Client: The target is a UspA domain-containing protein from Listeriaceae.

Target sequence: MKLAVLLADDQLSTKILEKTIGLCQAFAEAPEITLIHVINARAIAEDVEVGADVEGNLAFDAEKLIAEKGAVLEKAGISYKTAILNGFPAKEVNRYAKEKALDMIIMGHHDLSLVQKVTIGSVANKVVQQAECPVLLIK

Starting minibinder: MIIKVIVKKEYLAFASPDDEEDEYEFYVVLPDATKEEVVDYLIKRKIIKEGTKKEDIKSIEFLDN

The two are predicted to dock like this:
Amino acid sequence: MKLAVLLADDQLSTKILEKTIGLCQAFAEAPEITLIHVINARAIAEDVEVGADVEGNLAFDAEKLIAEKGAVLEKAGISYKTAILNGFPAKEVNRYAKEKALDMIIMGHHDLSLVQKVTIGSVANKVVQQAECPVLLIK
Amino acid sequence: MIIKVIVKKEYLAFASPDDEEDEYEFYVVLPDATKEEVVDYLIKRKIIKEGTKKEDIKSIEFLDN
């Protein structure tokens, strides 16, 4: 079973990974885990206009985030892959999921509930709307 | 159509009995699905155990914007 964990730089990332560890231990066969982070296309465009050094900082920050969060899985003895994508988050995550034939996307609820509809354009809403596989939201 | 599904851990195909969370929140996109078809889809995707019935699912909520 192929799982991806979508990571954002927020307070939920560690909780999401701890929940993912618990799920991995419940599988009859160890799942393939990919940690995904998307460098936002708008942030990329703005940084390119400022200069190349800012572009390098975005890549370094993404690598640092992935390494920091990956350490949680390493401490639990769980093997994982990493993917740093560039573009619009929902588009890139769902493209990756289709190309790799992922069975599930795991992500945090960083916005208000879809039922409340108080947040327009939230990444979670857009990922779900475009998803071709089930999405597990961790609160 | 976006479908919110709340599944108790005992019906998950991969749930740990030691998990602190008793239920899990899933979202799927299916066109014109009945609740039974949503359950059949989740079984096919190996999210919930084979033999799970609609009545076993805590919540199936159709969200449409």

Consultant: All structures and outcomes here are computed predictions, not measurements.

Client: How would p.Phe14Asn with p.Leu63Met change the binder's engagement? Both lie in loops: Phe14 rests against target Leu23 and Phe27, while Leu63 makes no lasting contact.

Consultant: Predicted engagement is about the same, so the starting design remains the reference. Asn14 meets target Phe27 and Ala28. Binder Leu12 and Ile47 reach target Ala26 and Met104, respectively, perhaps offsetting the missing ring.

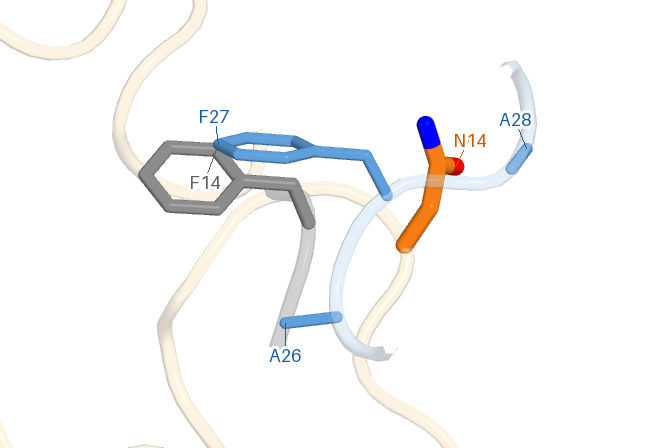
Binder p.Phe14Asn, old side chain gray and new orange, with target Ala26, Phe27 and Ala28 in blue. Throughout, dashed lines are the polar contacts of just the one model drawn; the text goes by what most predictions agree on, which may be fewer bonds.

Client: Assess whether p.Ile47Phe damages binding. This loop isoleucine sits against target Pro134.

Consultant: It does; predicted binding suffers badly. Phe47 keeps that contact and adds target Met1 and Met104. The contacts don't explain the loss, though the larger ring may be hard to accommodate.

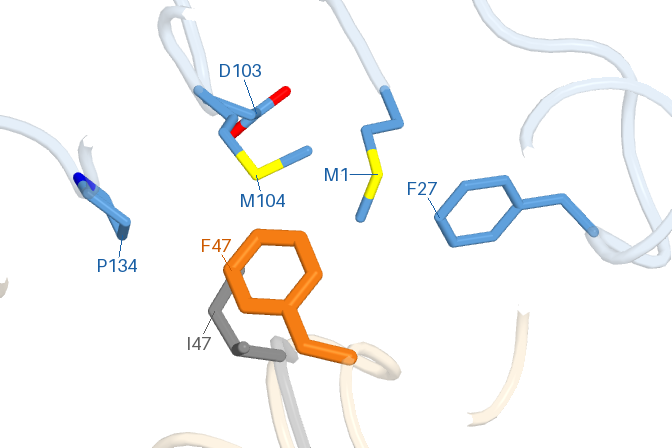
Binder p.Ile47Phe with target Met1, Met104 and Pro134.

Client: Is the binder improved by p.Glu25Asp? In the second strand, Glu25 forms a backbone hydrogen bond with target Leu137 and a salt bridge with target Lys139.

Consultant: It appears not; modelled binding worsens. Asp25 retains both interactions, so the cause is unclear. Being one carbon shorter, it may reach the lysine less comfortably.

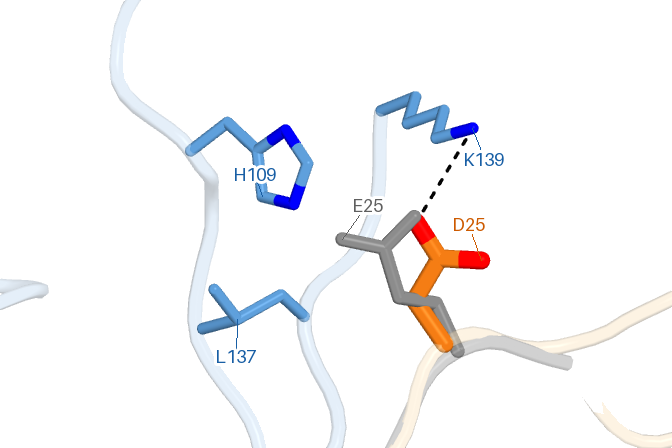
Binder p.Glu25Asp with target Leu137 and Lys139.

Client: How would p.Phe26Leu change engagement? This second-strand ring lies against target Met104 and Leu136.

Consultant: It leaves predicted engagement essentially unchanged. Leu26 keeps only Leu136, and binder Arg45 leaves target Pro134. Gains elsewhere may compensate: binder Lys9 meets target Leu23, binder Phe14 meets target Met1, and binder Asp22 forms a salt bridge with target Lys19.

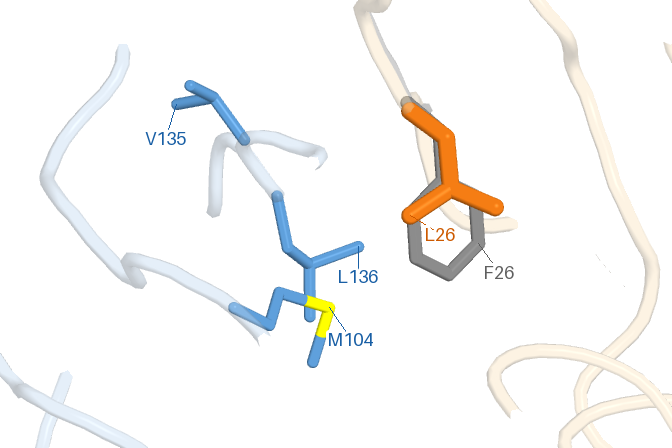
Binder p.Phe26Leu with target Met104 and Leu136.

Client: Does p.Lys8Pro with p.Val29Asn damage binding? Lys8, in the first strand, has no stable contact; Val29, in the second, touches target Gln129.

Consultant: It doesn't; predicted binding improves, and this variant becomes the reference. Asn29 hydrogen-bonds to the backbone of target Gln129, Pro8 makes no lasting contact, and binder Tyr24 loses target Leu23. An amide plausibly suits exposed backbone better than valine does, but neither substitution is tested alone.

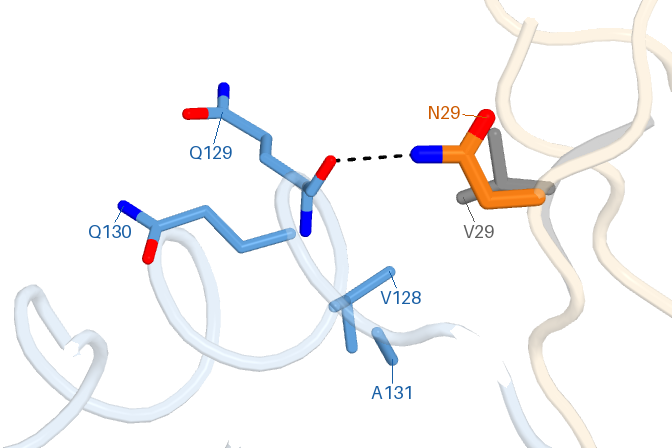
Binder p.Val29Asn with target Val128, Gln129 and Ala131.

Client: Is the binder improved by p.Asp19Ala? This loop aspartate forms a salt bridge with the target's Lys19.

Consultant: It appears so in the predictions, and the reference takes on Ala19. The alanine only grazes target Leu23 and Ala26, and binder Glu21 also loses a salt bridge to target Lys19. However, binder Phe14 gains target Met1 and Met104, plus a backbone hydrogen bond with target Ala28. Removing the charge may let the loop settle more favorably.

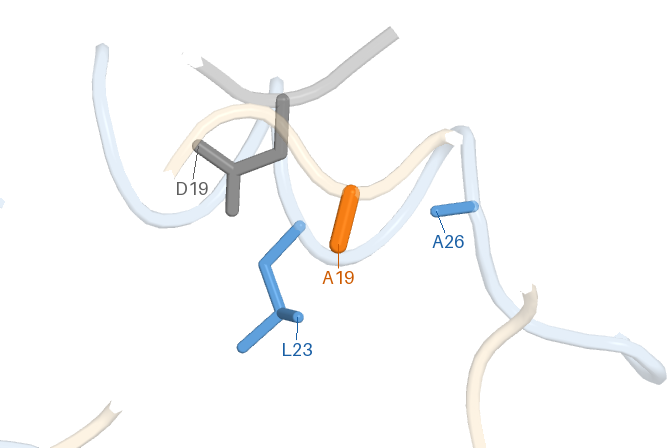
Binder p.Asp19Ala with target Leu23 and Ala26.

Client: How would p.Ser16Thr with p.Glu20Pro change engagement? In that loop, Ser16 hydrogen-bonds to the backbone of target Ala26, and Glu20 brushes target Gly22.

Consultant: They strengthen predicted engagement, and both enter the reference. Thr16 keeps the hydrogen bonding and adds target Ala28, while Pro20 nestles against Gly22 and Leu23 on the target helix. Binder Ala15 loses target Ala26. Proline may stiffen the loop while supplying nonpolar surface, though this pair alone cannot assign credit.

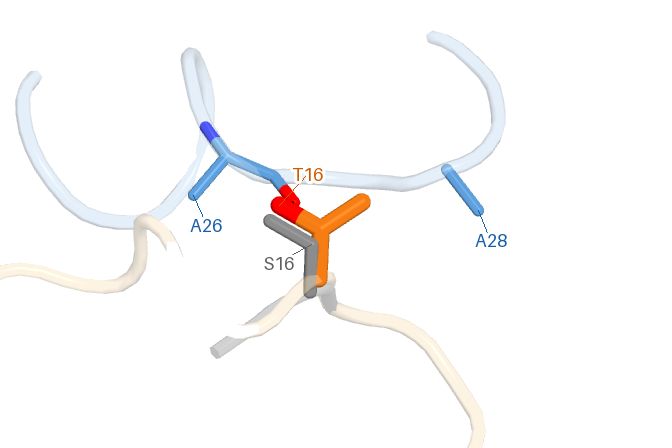
Binder p.Ser16Thr with target Ala26 and Ala28.

Client: Assess whether p.Tyr24Trp with p.Glu25Arg damages binding. In the second strand, Tyr24 now touches target Leu23 and Leu136, and Glu25 pairs with target Leu137 and Lys139.

Consultant: It does; computed binding suffers. Trp24 touches both leucines, but binder Pro20 loses target Leu23. Arg25 keeps the backbone bond while placing a positive charge near target Lys139. Repulsion probably contributes, although the bulkier tryptophan may too.

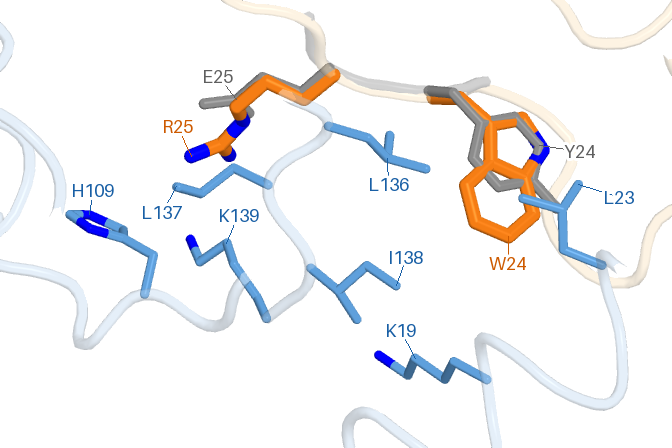
Binder p.Tyr24Trp and p.Glu25Arg with target Leu23, Leu136 and Lys139.

Client: Is the binder improved by p.Tyr24Met with p.Glu25Asp, replacing the same leucine-facing ring and lysine-pairing glutamate?

Consultant: It appears not; predicted binding worsens greatly. Both new residues keep their predecessors' partners, so the contacts offer no explanation. Aspartate is already unfavorable alone in the starting design, and exchanging a rigid ring for flexible methionine may add to the cost.

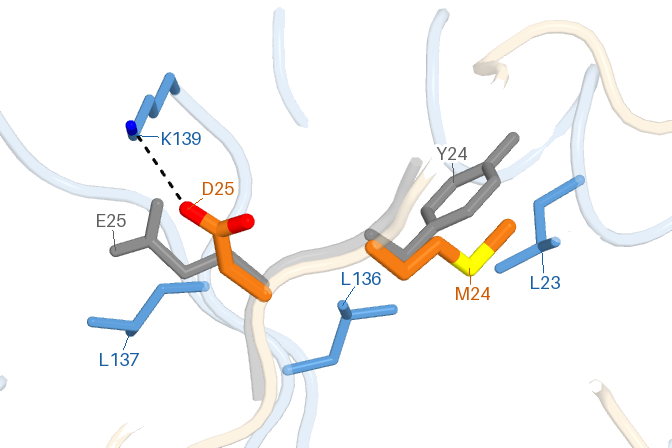
Binder p.Tyr24Met and p.Glu25Asp with target Leu23, Leu136 and Lys139.

Client: How would p.Ile2Leu with p.Val28Phe change engagement? First-strand Ile2 contacts target Val128 and Gln129; second-strand Val28 contacts target Pro134.

Consultant: Modelled engagement stays about level, and the reference stands. Leu2 keeps only Val128, and Phe28 merely skims Pro134. Binder Asn29 gains hydrogen bonds to the backbone of target Val128 and Ala131, possibly balancing the reduced packing.

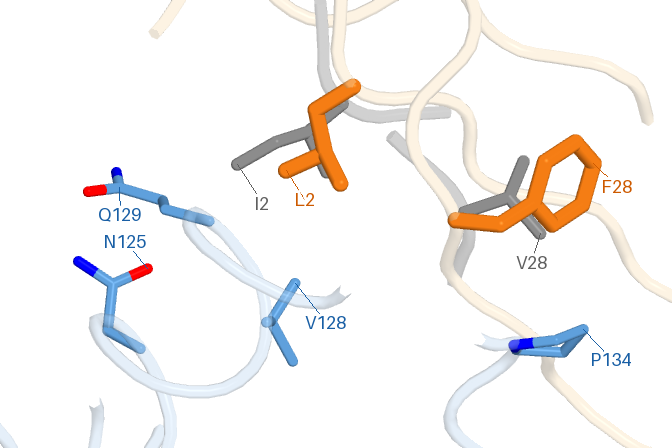
Binder p.Ile2Leu and p.Val28Phe with target Val128, Gln129 and Pro134.

Client: Does p.Ile2Val with p.Lys54Phe damage binding? Ile2 lies against target Val128 and Gln129, while loop residue Lys54 has no regular partner on the target.

Consultant: It doesn't; predicted binding is stable, and neither is carried forward. Val2 keeps both contacts, and Phe54 gains nothing steady. A smaller branched side chain seems sufficient at position 2.

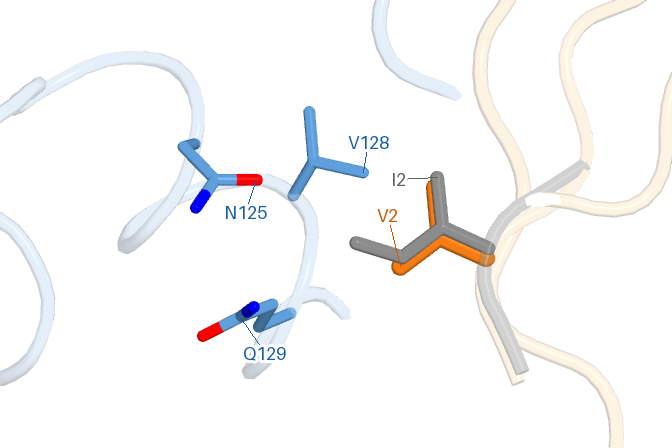
Binder p.Ile2Val with target Val128 and Gln129.

Client: Is the binder improved by the reversion p.Thr16Ser? Loop residue Thr16 hydrogen-bonds to target Ala26 and touches target Ala28.

Consultant: It appears not; the prediction hardly changes, so Thr16 stays. Ser16 loses Ala28 but preserves the hydrogen bonding. Threonine's methyl group therefore looks dispensable, suggesting that Pro20 supplies most of the gain from their joint introduction.

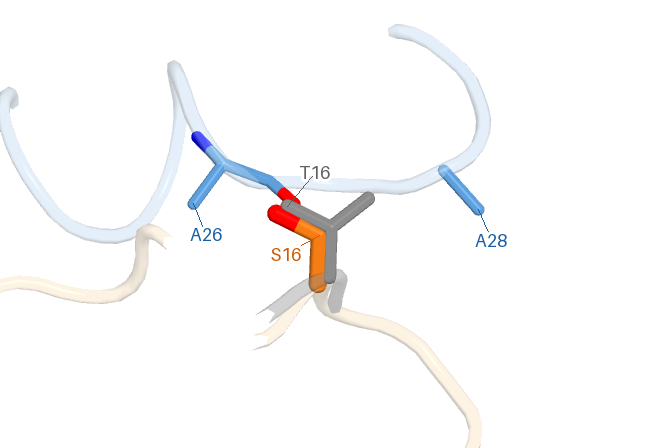
Binder p.Thr16Ser with target Ala26 and Ala28.

Client: How would p.Thr16Trp with p.Tyr24Met change engagement? The loop threonine holds target Ala26 and Ala28, and the strand tyrosine spans target Leu23 and Leu136.

Consultant: They weaken predicted engagement sharply. Trp16 lies against target Gly22, Leu23 and Ala26 without the hydrogen bonds, and Met24 keeps only Leu136. Binder Phe14 loses target Met1 and its bond to Ala28, while binder Pro20 trades target Gly22 for Lys19. The bulky indole may displace the loop, but methionine could share the blame.

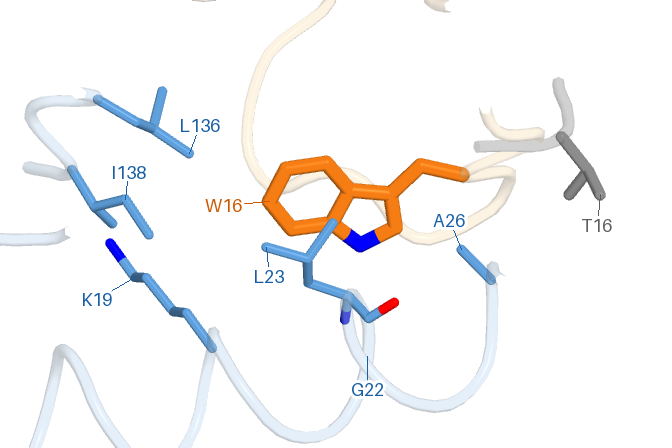
Binder p.Thr16Trp with target Gly22, Leu23 and Ala26.

Client: Assess whether p.Asp18Asn with p.Asp40Glu damages binding. Loop residue Asp18 just brushes target Ala26; Asp40, in the first helix, has no persistent contact.

Consultant: It doesn't; binding is expected to hold steady, and the reference is unchanged. Asn18 still brushes Ala26, and Glu40 finds no steady partner. Both positions are probably too peripheral for such mild substitutions to matter.

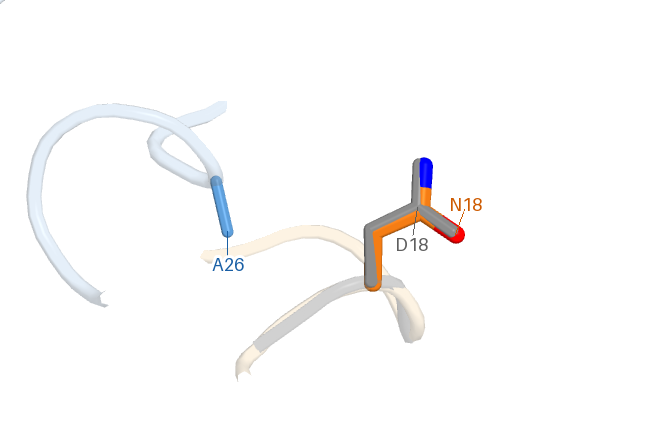
Binder p.Asp18Asn with target Ala26.

Client: Is the binder improved by p.Phe14Leu with p.Asn65Glu? Loop residue Phe14 contacts target Met1, Leu23 and Phe27 and shares a backbone bond with Ala28. Terminal Asn65 grazes target Gln129.

Consultant: It appears not; modelled binding worsens. Leu14 keeps Met1 and Phe27 but loses Leu23 and the bond. Glu65 has no steady contact, though binder Ala15 gains target Phe27. Leucine may anchor the loop less well. Still, its effect isn't isolated, and the Asn14 variant is tolerated in the starting design, so the ring's value may depend on the surrounding loop.

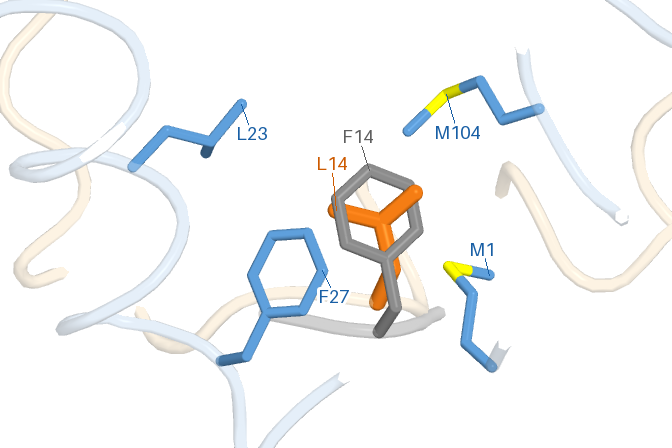
Binder p.Phe14Leu with target Met1, Leu23 and Phe27.

Client: How would p.Glu25Val with p.Tyr27Asp change engagement? Glu25 pairs with target Leu137 and Lys139. Along the same strand, Tyr27 covers target Val128 and Leu137 and shares a backbone bond with Val135.

Consultant: Predicted engagement falls steeply. The backbone bonds survive, but Val25 has no salt bridge, Asp27 loses Leu137, and binder Tyr24 loses target Leu136. Strand pairing alone seems insufficient: the variant removes a charge pair and puts a carboxylate against nonpolar surface, and either could be costly.

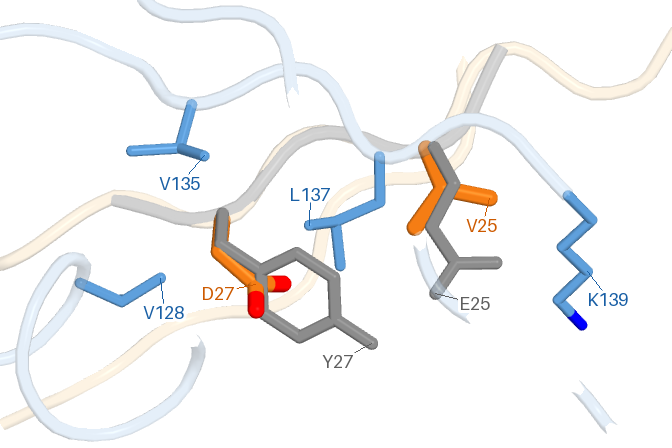
Binder p.Glu25Val and p.Tyr27Asp with target Val128, Val135, Leu137 and Lys139.

Client: Does p.Thr16Pro with p.Asn29Pro damage binding? Loop Thr16 and strand Asn29 hydrogen-bond to the target backbone at Ala26 and Gln129, respectively.

Consultant: It does; predicted binding suffers. Pro16 has no lasting contact, and Pro29 touches target Ala131 instead. Binder Val28 and Arg45 both leave target Pro134, and Arg45 switches its hydrogen bond from target Glu132 to Asp103. Proline cannot donate hydrogen bonds, which plausibly matters at both positions.

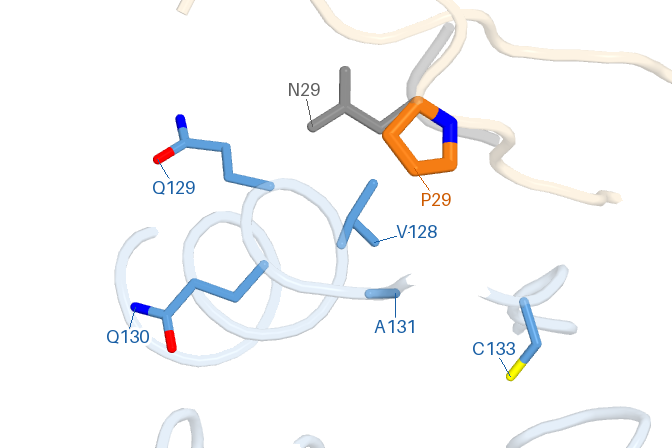
Binder p.Asn29Pro with target Gln129 and Ala131.

Client: Which design is best overall?

Consultant: The one carrying p.Lys8Pro, p.Ser16Thr, p.Asp19Ala, p.Glu20Pro and p.Val29Asn. It is predicted to bind far better than the starting design, with a confidently modelled interface.

Its sequence: MIIKVIVPKEYLAFATPDAPEDEYEFYVNLPDATKEEVVDYLIKRKIIKEGTKKEDIKSIEFLDN

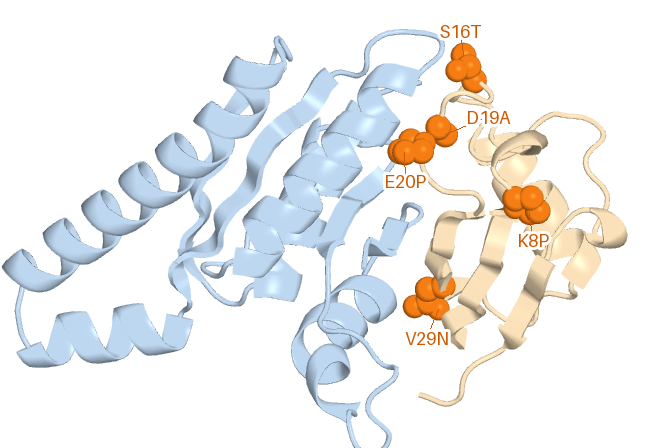
The final complex, with the target pale blue, the binder pale orange and side chains that differ from the start as orange spheres.

Client: What does this target want from a binder?

Consultant: The predictions favor a binder strand paired with the backbone of target Val135 and Leu137, supported by well-fitted side chains. On the binder, that means aromatic Tyr24 and Tyr27 over nonpolar surface, glutamate at 25 to reach target Lys139, and probably a hydrogen-bond donor at 29. Binder Val28, Tyr41, Arg45 and Ile47 gather around target Pro134, while positions 2 and 26 tolerate somewhat smaller hydrophobic residues.

Against the target helix bearing Gly22, Leu23 and Ala26, they favor a binder loop with Phe14, a small hydroxyl side chain at 16, alanine at 19 and proline at 20, even at the price of salt bridges to target Lys19.

They disfavor phenylalanine at binder position 47 and a shortened acid at 25. Less certainly, because these substitutions come in pairs, they argue against arginine or valine at 25, methionine at 24, aspartate at 27, leucine at 14, tryptophan at 16, and proline where position 16 or 29 donates a hydrogen bond.